Designing a minibinder against a single-strand DNA-binding protein

Our target is the single-strand DNA-binding protein from Herbiconiux: MSTRTITGNLPADPEQITVGSIQITKFRVIENTGDYWRGEWVAHDTPTTHFVEARFELGQNALGSLNKGDAVIVIGAEHTKSWGDDTNRQYGRVLQAHHIGLDLARAKSGTTITTPN

Our starting binder is: SSQARDQLYILFDKIEEKLQKKYDKVMKKLRKAGNKKAAKRLKKAYERYLEILVALVQALLQALRALQ

Predicted starting complex, target first:
Amino acid sequence: MSTRTITGNLPADPEQITVGSIQITKFRVIENTGDYWRGEWVAHDTPTTHFVEARFELGQNALGSLNKGDAVIVIGAEHTKSWGDDTNRQYGRVLQAHHIGLDLARAKSGTTITTPN
Amino acid sequence: SSQARDQLYILFDKIEEKLQKKYDKVMKKLRKAGNKKAAKRLKKAYERYLEILVALVQALLQALRALQ
Repeated sequence: MSTRTITGNLPADPEQITVGSIQITKFRVIENTGDYWRGEWVAHDTPTTHFVEARFELGQNALGSLNKGDAVIVIGAEHTKSWGDDTNRQYGRVLQAHHIGLDLARAKSGTTITTPN
Repeated sequence: SSQARDQLYILFDKIEEKLQKKYDKVMKKLRKAGNKKAAKRLKKAYERYLEILVALVQALLQALRALQ
């Protein structure tokens, strides 16, 4: 488990899944990565897709507050998860969110910031 | 407080990760041995434990909000 901070945009609205009696809010965050070369940003060819899960109160707030296109900052713990049987095992990285915020550095003109109460 | 809330999220993540690793390791051994009955029992116990853990964390988070 490693602590990560990521930034990016949602390519689609968050979705809620239910596993037994447990509700999990899931969404993707697309992060355009790159390197500086001689003072200019040179983007990588393929953006990094982060798979984010949010639980408890944070999960409900994300489901009600986030929309496709939103720019966000997510702080959480990244885990390698696996699924399937022993002969067809799949692996993936999942970020378990601890904090989610709108990224004001990338907010568009006219974006409304709603504080939950 | 915000620190107590953050600590609960971090604690849940640590417990879930450690338990999942142990569960996967034992489950792999049971399936390799062909012991389907023990594998089914372990899966049910694991799922029930996770449900209880989630309920406890939710109750603790609610309690923390009530202290604000």

All structures and effects here come from computation, and none from experiment.

We begin with L50M, in the binder's second helix. Incorporating it is predicted to leave affinity about the same. Leucine only grazes the target's Ile22, as does the more flexible methionine, so we keep Leu50.

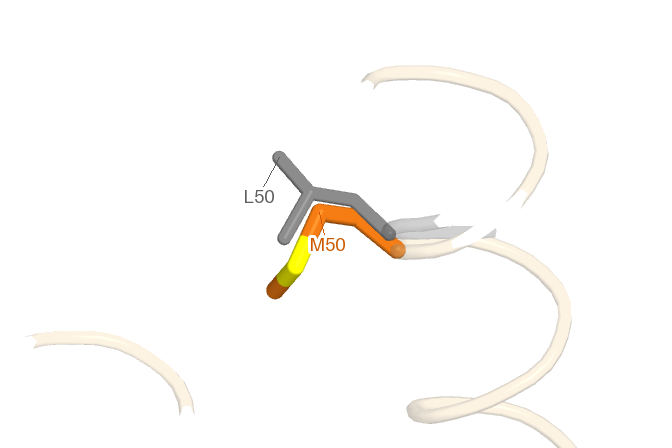
L50M, with no target residue near enough to draw; close-ups show old side chains in gray, new ones in orange and target residues in blue. Only one of the repeated predictions is pictured each time, with dashes for its possible hydrogen bonds; the text follows the consensus of the predictions, so the two can differ.

Next come R5T, I10H and K28Y, in the first helix. The way I see it, they are a predicted loss for binding. Arg5 hydrogen-bonds to the backbone of target His98, Ile10 packs against that histidine, and Lys28 meets target Asp86. The variant has no reliable pose, so I cannot single out a cause. We discard it.

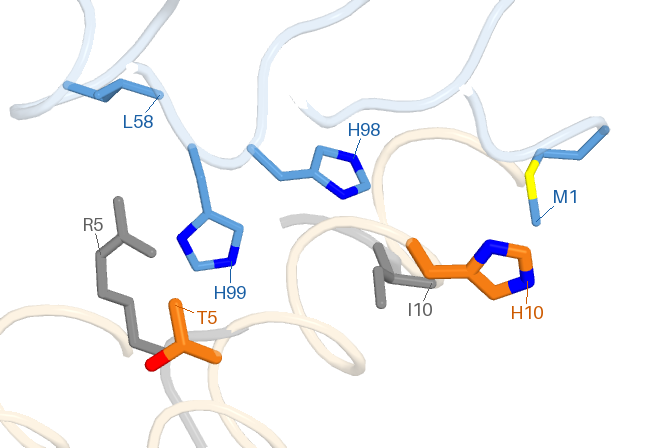
I10H and R5T with target Met1, Leu58, His98 and His99.

Taken alone, the K14L variant is expected to bind about as tightly as the best design so far. Both side chains rest against target Met1, suggesting that the charge matters little. Lys14 stays.

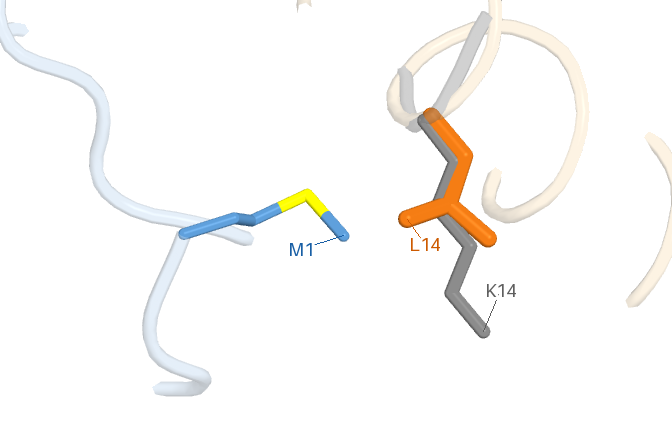
K14L with target Met1.

Incorporating E51D and L61M, both in the second helix, is predicted to reduce affinity sharply. Glu51 lies against target Ile22, and Leu61 against target Phe56. Aspartate shortens the reach and methionine changes the shape, but without a dependable pose their effects remain unclear. We keep neither.

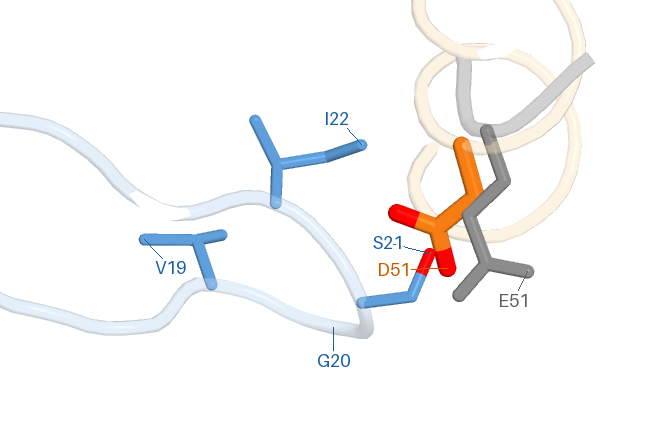
E51D with target Val19, Gly20, Ser21 and Ile22.

Now consider D13W, K14F and L61V. As I see it, they are a large predicted loss. Tryptophan cannot accept a hydrogen bond as Asp13 can from target His98, phenylalanine adds bulk beside target Met1, and valine offers target Phe56 a shorter side chain. Any of these could matter, since no convincing pose emerges. We drop them.

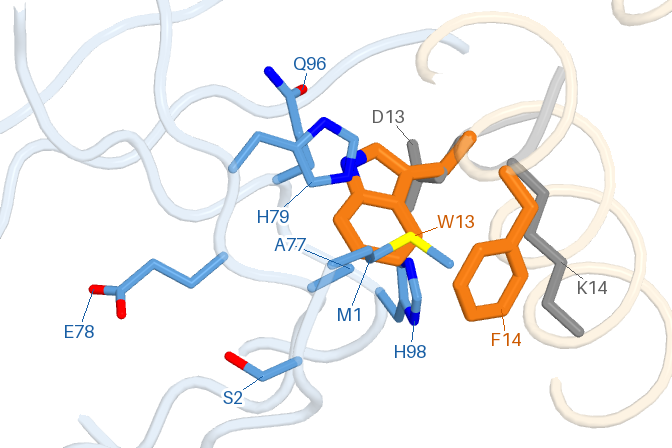
D13W and K14F laid onto the earlier pose, with target residues including Met1, His79, Gln96 and His98.

The variant with V54F and Q58E is expected to bind more tightly than the best design so far. Valine contacts target Ile22 and Phe56, and phenylalanine also reaches Arg55, while binder residue 58 eases away from Phe56. The broad ring plausibly covers this patch better, though the substitutions are not tested separately. Both carry forward.

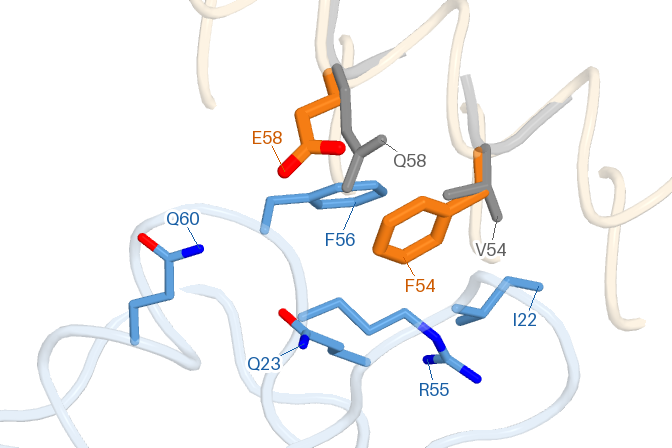
V54F and Q58E with target residues including Ile22, Arg55 and Phe56.

Incorporating L61M by itself is predicted to reduce affinity. Methionine fails to hold leucine's contact with target Phe56, and binder Tyr9 shifts its hydrogen bond from the target's backbone at Leu58 to Arg55. Leucine's shape seems to fit better, so it stays.

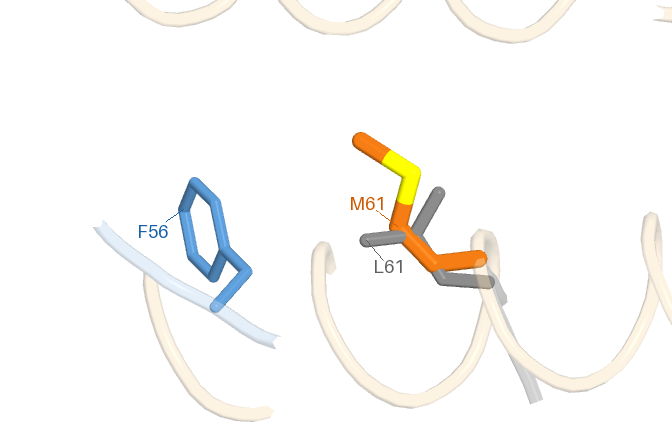
L61M with target Phe56.

Our next step combines Y9L and V26L in the first helix. I read this as a predicted gain. Leu9 still sits against target Phe56 and His98, but gives up tyrosine's packing and backbone hydrogen bond with target Leu58. Residue 26 has no lasting target contact either way. The contacts do not explain the gain, but we adopt both.

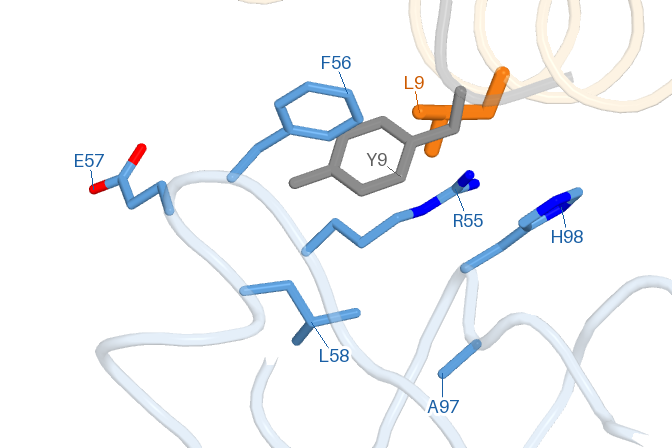
Y9L with target residues including Phe56, Leu58 and His98.

The E16L, E17L and F54W variant may well, by prediction, match the best design so far. Leu16 forfeits a salt bridge to target Arg55, and Leu17 keeps target His79 but loses Met1. Trp54 retains phenylalanine's partners and adds target Ile24. Gains and losses may cancel, and we take none forward.

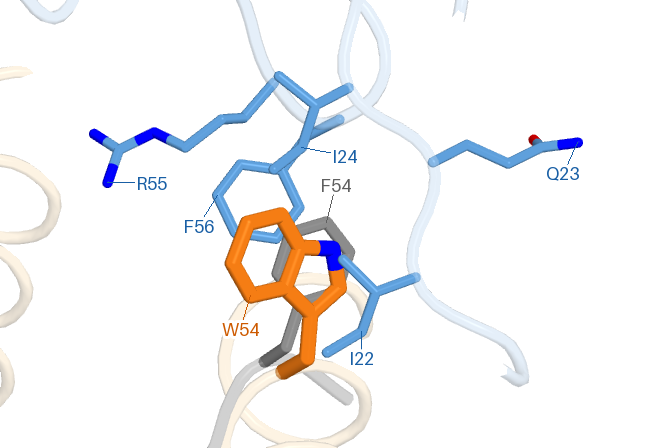
F54W with target Ile22, Gln23, Ile24, Arg55 and Phe56.

Incorporating E47L, in the second helix, is predicted to boost affinity. Glutamate makes no persistent contact, whereas leucine meets target Val19, a natural hydrophobic partner. Binder Glu51 also gains packing and a hydrogen bond with target Ser21, although Glu58 loses touch with Phe56. Better seating along this edge may explain the gain, and we keep Leu47.

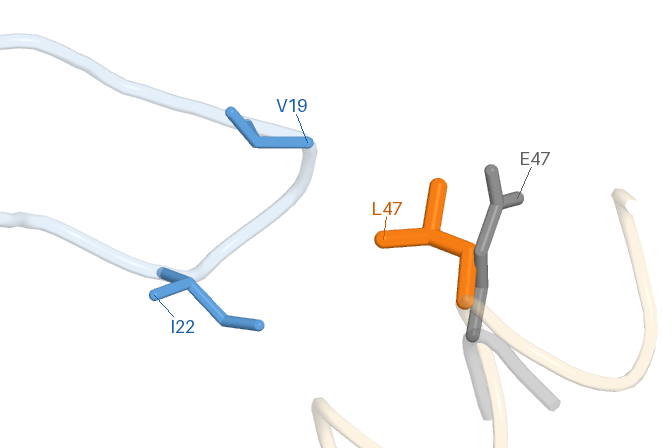
E47L with target Val19 and Ile22.

Then we try V57A and R65M, further along that helix. To my eye, they are a predicted loss. Alanine still touches target Phe56, with less surface to offer, while methionine loses Arg65's salt bridge to target Glu57. Either could be responsible, and both are set aside.

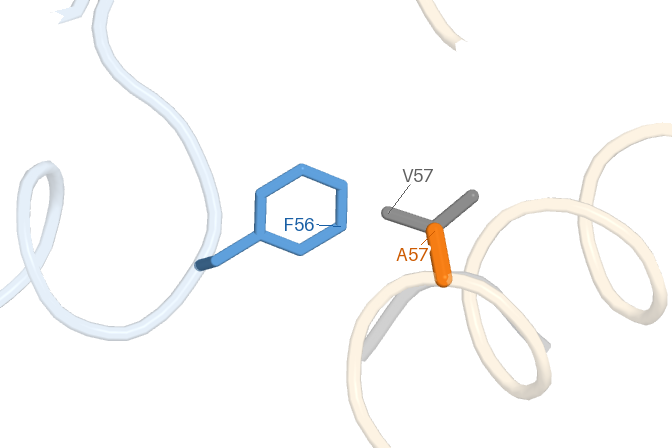
V57A with target Phe56.

The variant carrying I10G and K14R is expected to bind about as well as the best design so far. Ile10 only brushes target Met1 and His98, so glycine has little to lose, and arginine meets Met1 as lysine does. Binder Leu47 slips off target Val19 while Glu17 picks up Met1. We leave the design unchanged.

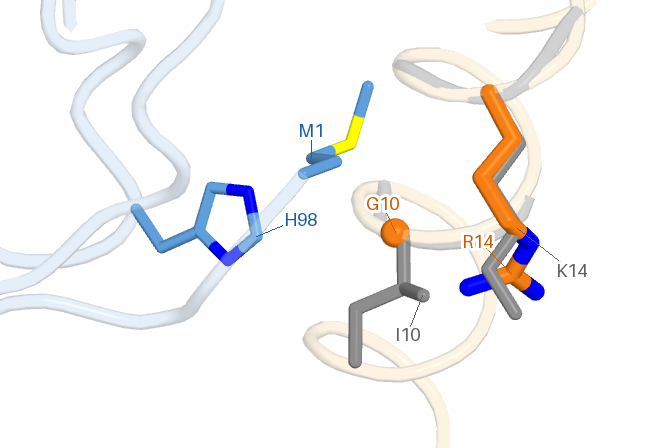
K14R and I10G with target Met1 and His98.

Incorporating L9I and F12G is predicted to reduce affinity greatly. Binder Leu9 and Phe12 both lie against target Phe56, and also meet His98 and Arg55, respectively. Glycine removes a whole ring and tends to loosen helices, while isoleucine branches close to the backbone. Both are plausible causes, but the pose is too uncertain to say, and we reject the pair.

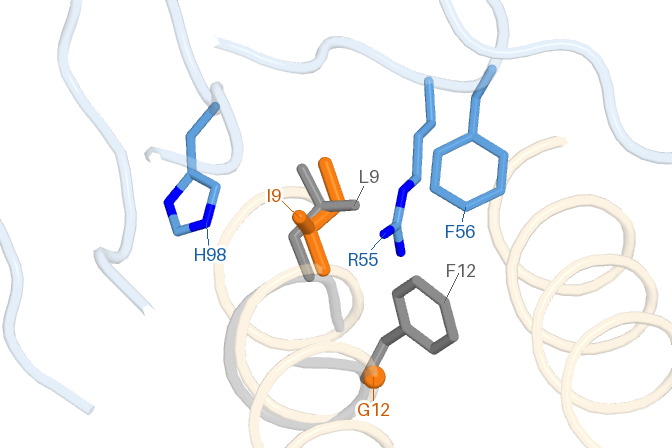
L9I and F12G with target Arg55, Phe56 and His98.

What about Q20M with F54L? The way I see it, this is a large predicted loss. Met20 still meets target Lys81, and Leu54 keeps the ring's partners. Yet binder Phe12 comes away from target Arg55 and Phe56, and Leu47 from Val19. Perhaps a large ring at 54 supports its neighbours, though Q20M could also contribute. Neither is kept.

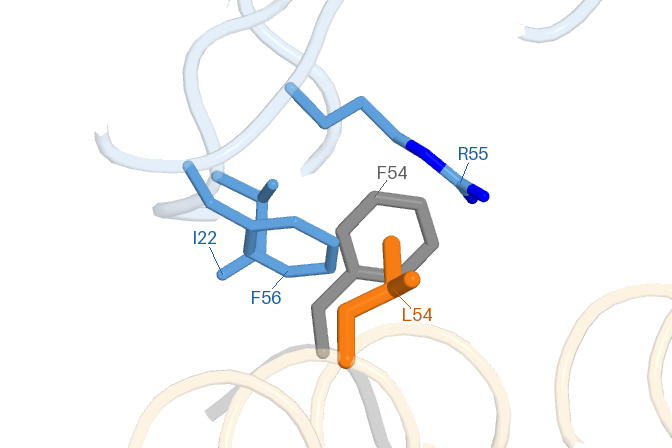
F54L with target Ile22, Arg55 and Phe56.

The K14M and L61Q variant is expected to bind less tightly than the best design so far. Both positions keep their partners, target Met1 and Phe56, but binder Asp24 loses its salt bridge to target Arg89. Since position 14 tolerates other changes, I suspect the polar glutamine against an aromatic ring. We discard both.

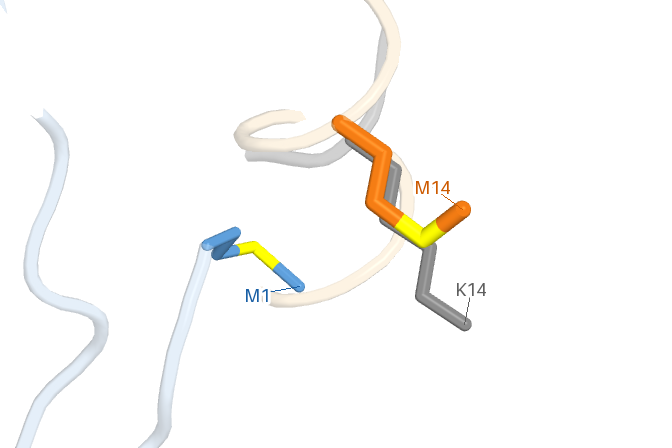
K14M with target Met1.

Incorporating E51F is predicted to reduce affinity sharply. Glutamate hydrogen-bonds to both the backbone and side chain of target Ser21 and lies against Ile22. Phenylalanine merely rests on Ser21, leaving binder Leu50 to meet Ile22. This loop apparently wants a polar partner with enough reach, which would also fit the earlier result with aspartate. Glu51 stays.

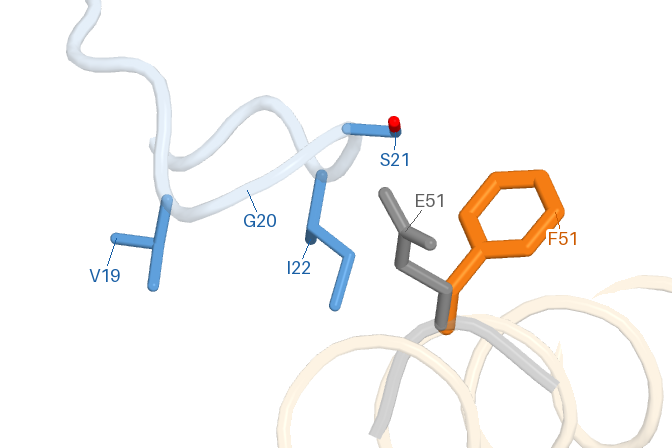
E51F with target Val19, Gly20, Ser21 and Ile22.

Now take F12Y, R31I and A38G. In my view, they are a predicted gain. Tyr12 preserves the aromatic contact with target Arg55 and Phe56. Ile31 settles against target Asp86 and Thr87, where arginine only skims Asp86, and residue 38 stays clear of the target. Binder Asp13 trades a salt bridge with Arg55 for a hydrogen bond to Gln96, while Glu16 gains links to target Lys81 and Gln96. The credit cannot be divided, and we keep all three.

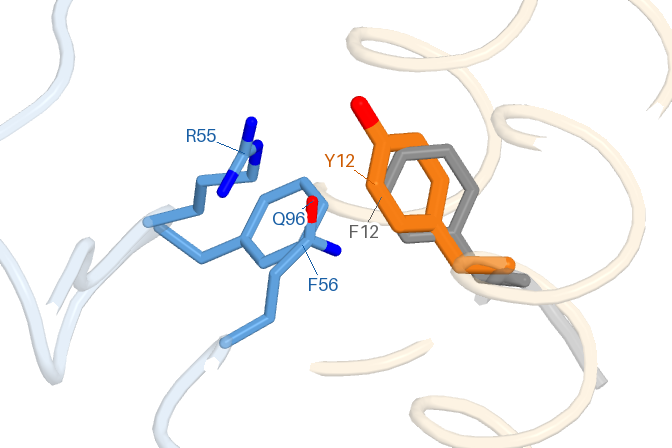
F12Y with target Arg55, Phe56 and Gln96.

That gives us the best design overall, carrying Y9L, F12Y, V26L, R31I, A38G, E47L, V54F and Q58E. It has a confidently modelled interface and is predicted to bind far better than the starting binder.

Its sequence is: SSQARDQLLILYDKIEEKLQKKYDKLMKKLIKAGNKKGAKRLKKAYLRYLEILFALVEALLQALRALQ

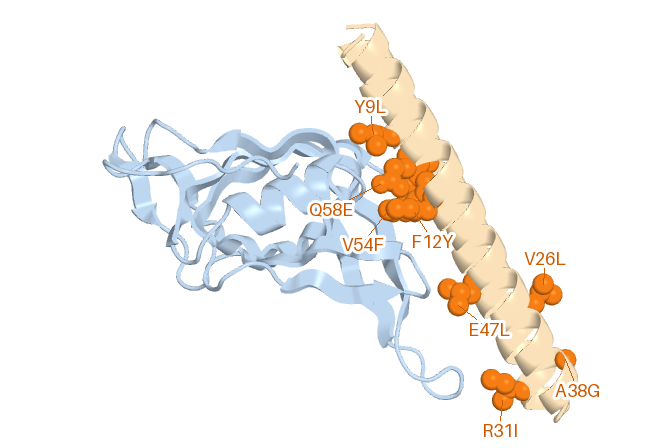
The final complex, with the target pale blue, the binder pale orange and the side chains changed from the start as orange spheres.

So what does this target want? The predictions favor a largely hydrophobic cradle around its Phe56: aromatic rings at binder positions 12 and 54, leucines at 9 and 61, and valine at 57. They also favor leucine at 47, facing target Val19, and glutamate at 51, hydrogen-bonding to target Ser21.

Around that core, the favored design keeps polar partners, though none of these is tested alone. Binder Arg5, Asp6 and Asp13 engage the target's Gln96, His98 and His99 region. Salt bridges join binder Glu16 to target Arg55 and Lys81, Asp24 to Arg89, Lys43 to Asp86, and Arg65 to Glu57. Binder positions 10, 14 and 50 look more forgiving.

The predictions argue most directly against phenylalanine at 51 and methionine at 61. From combined substitutions, they also caution against losing the rings at 12 or 54, shortening Glu51, making 61 polar, or giving up the charge at 65.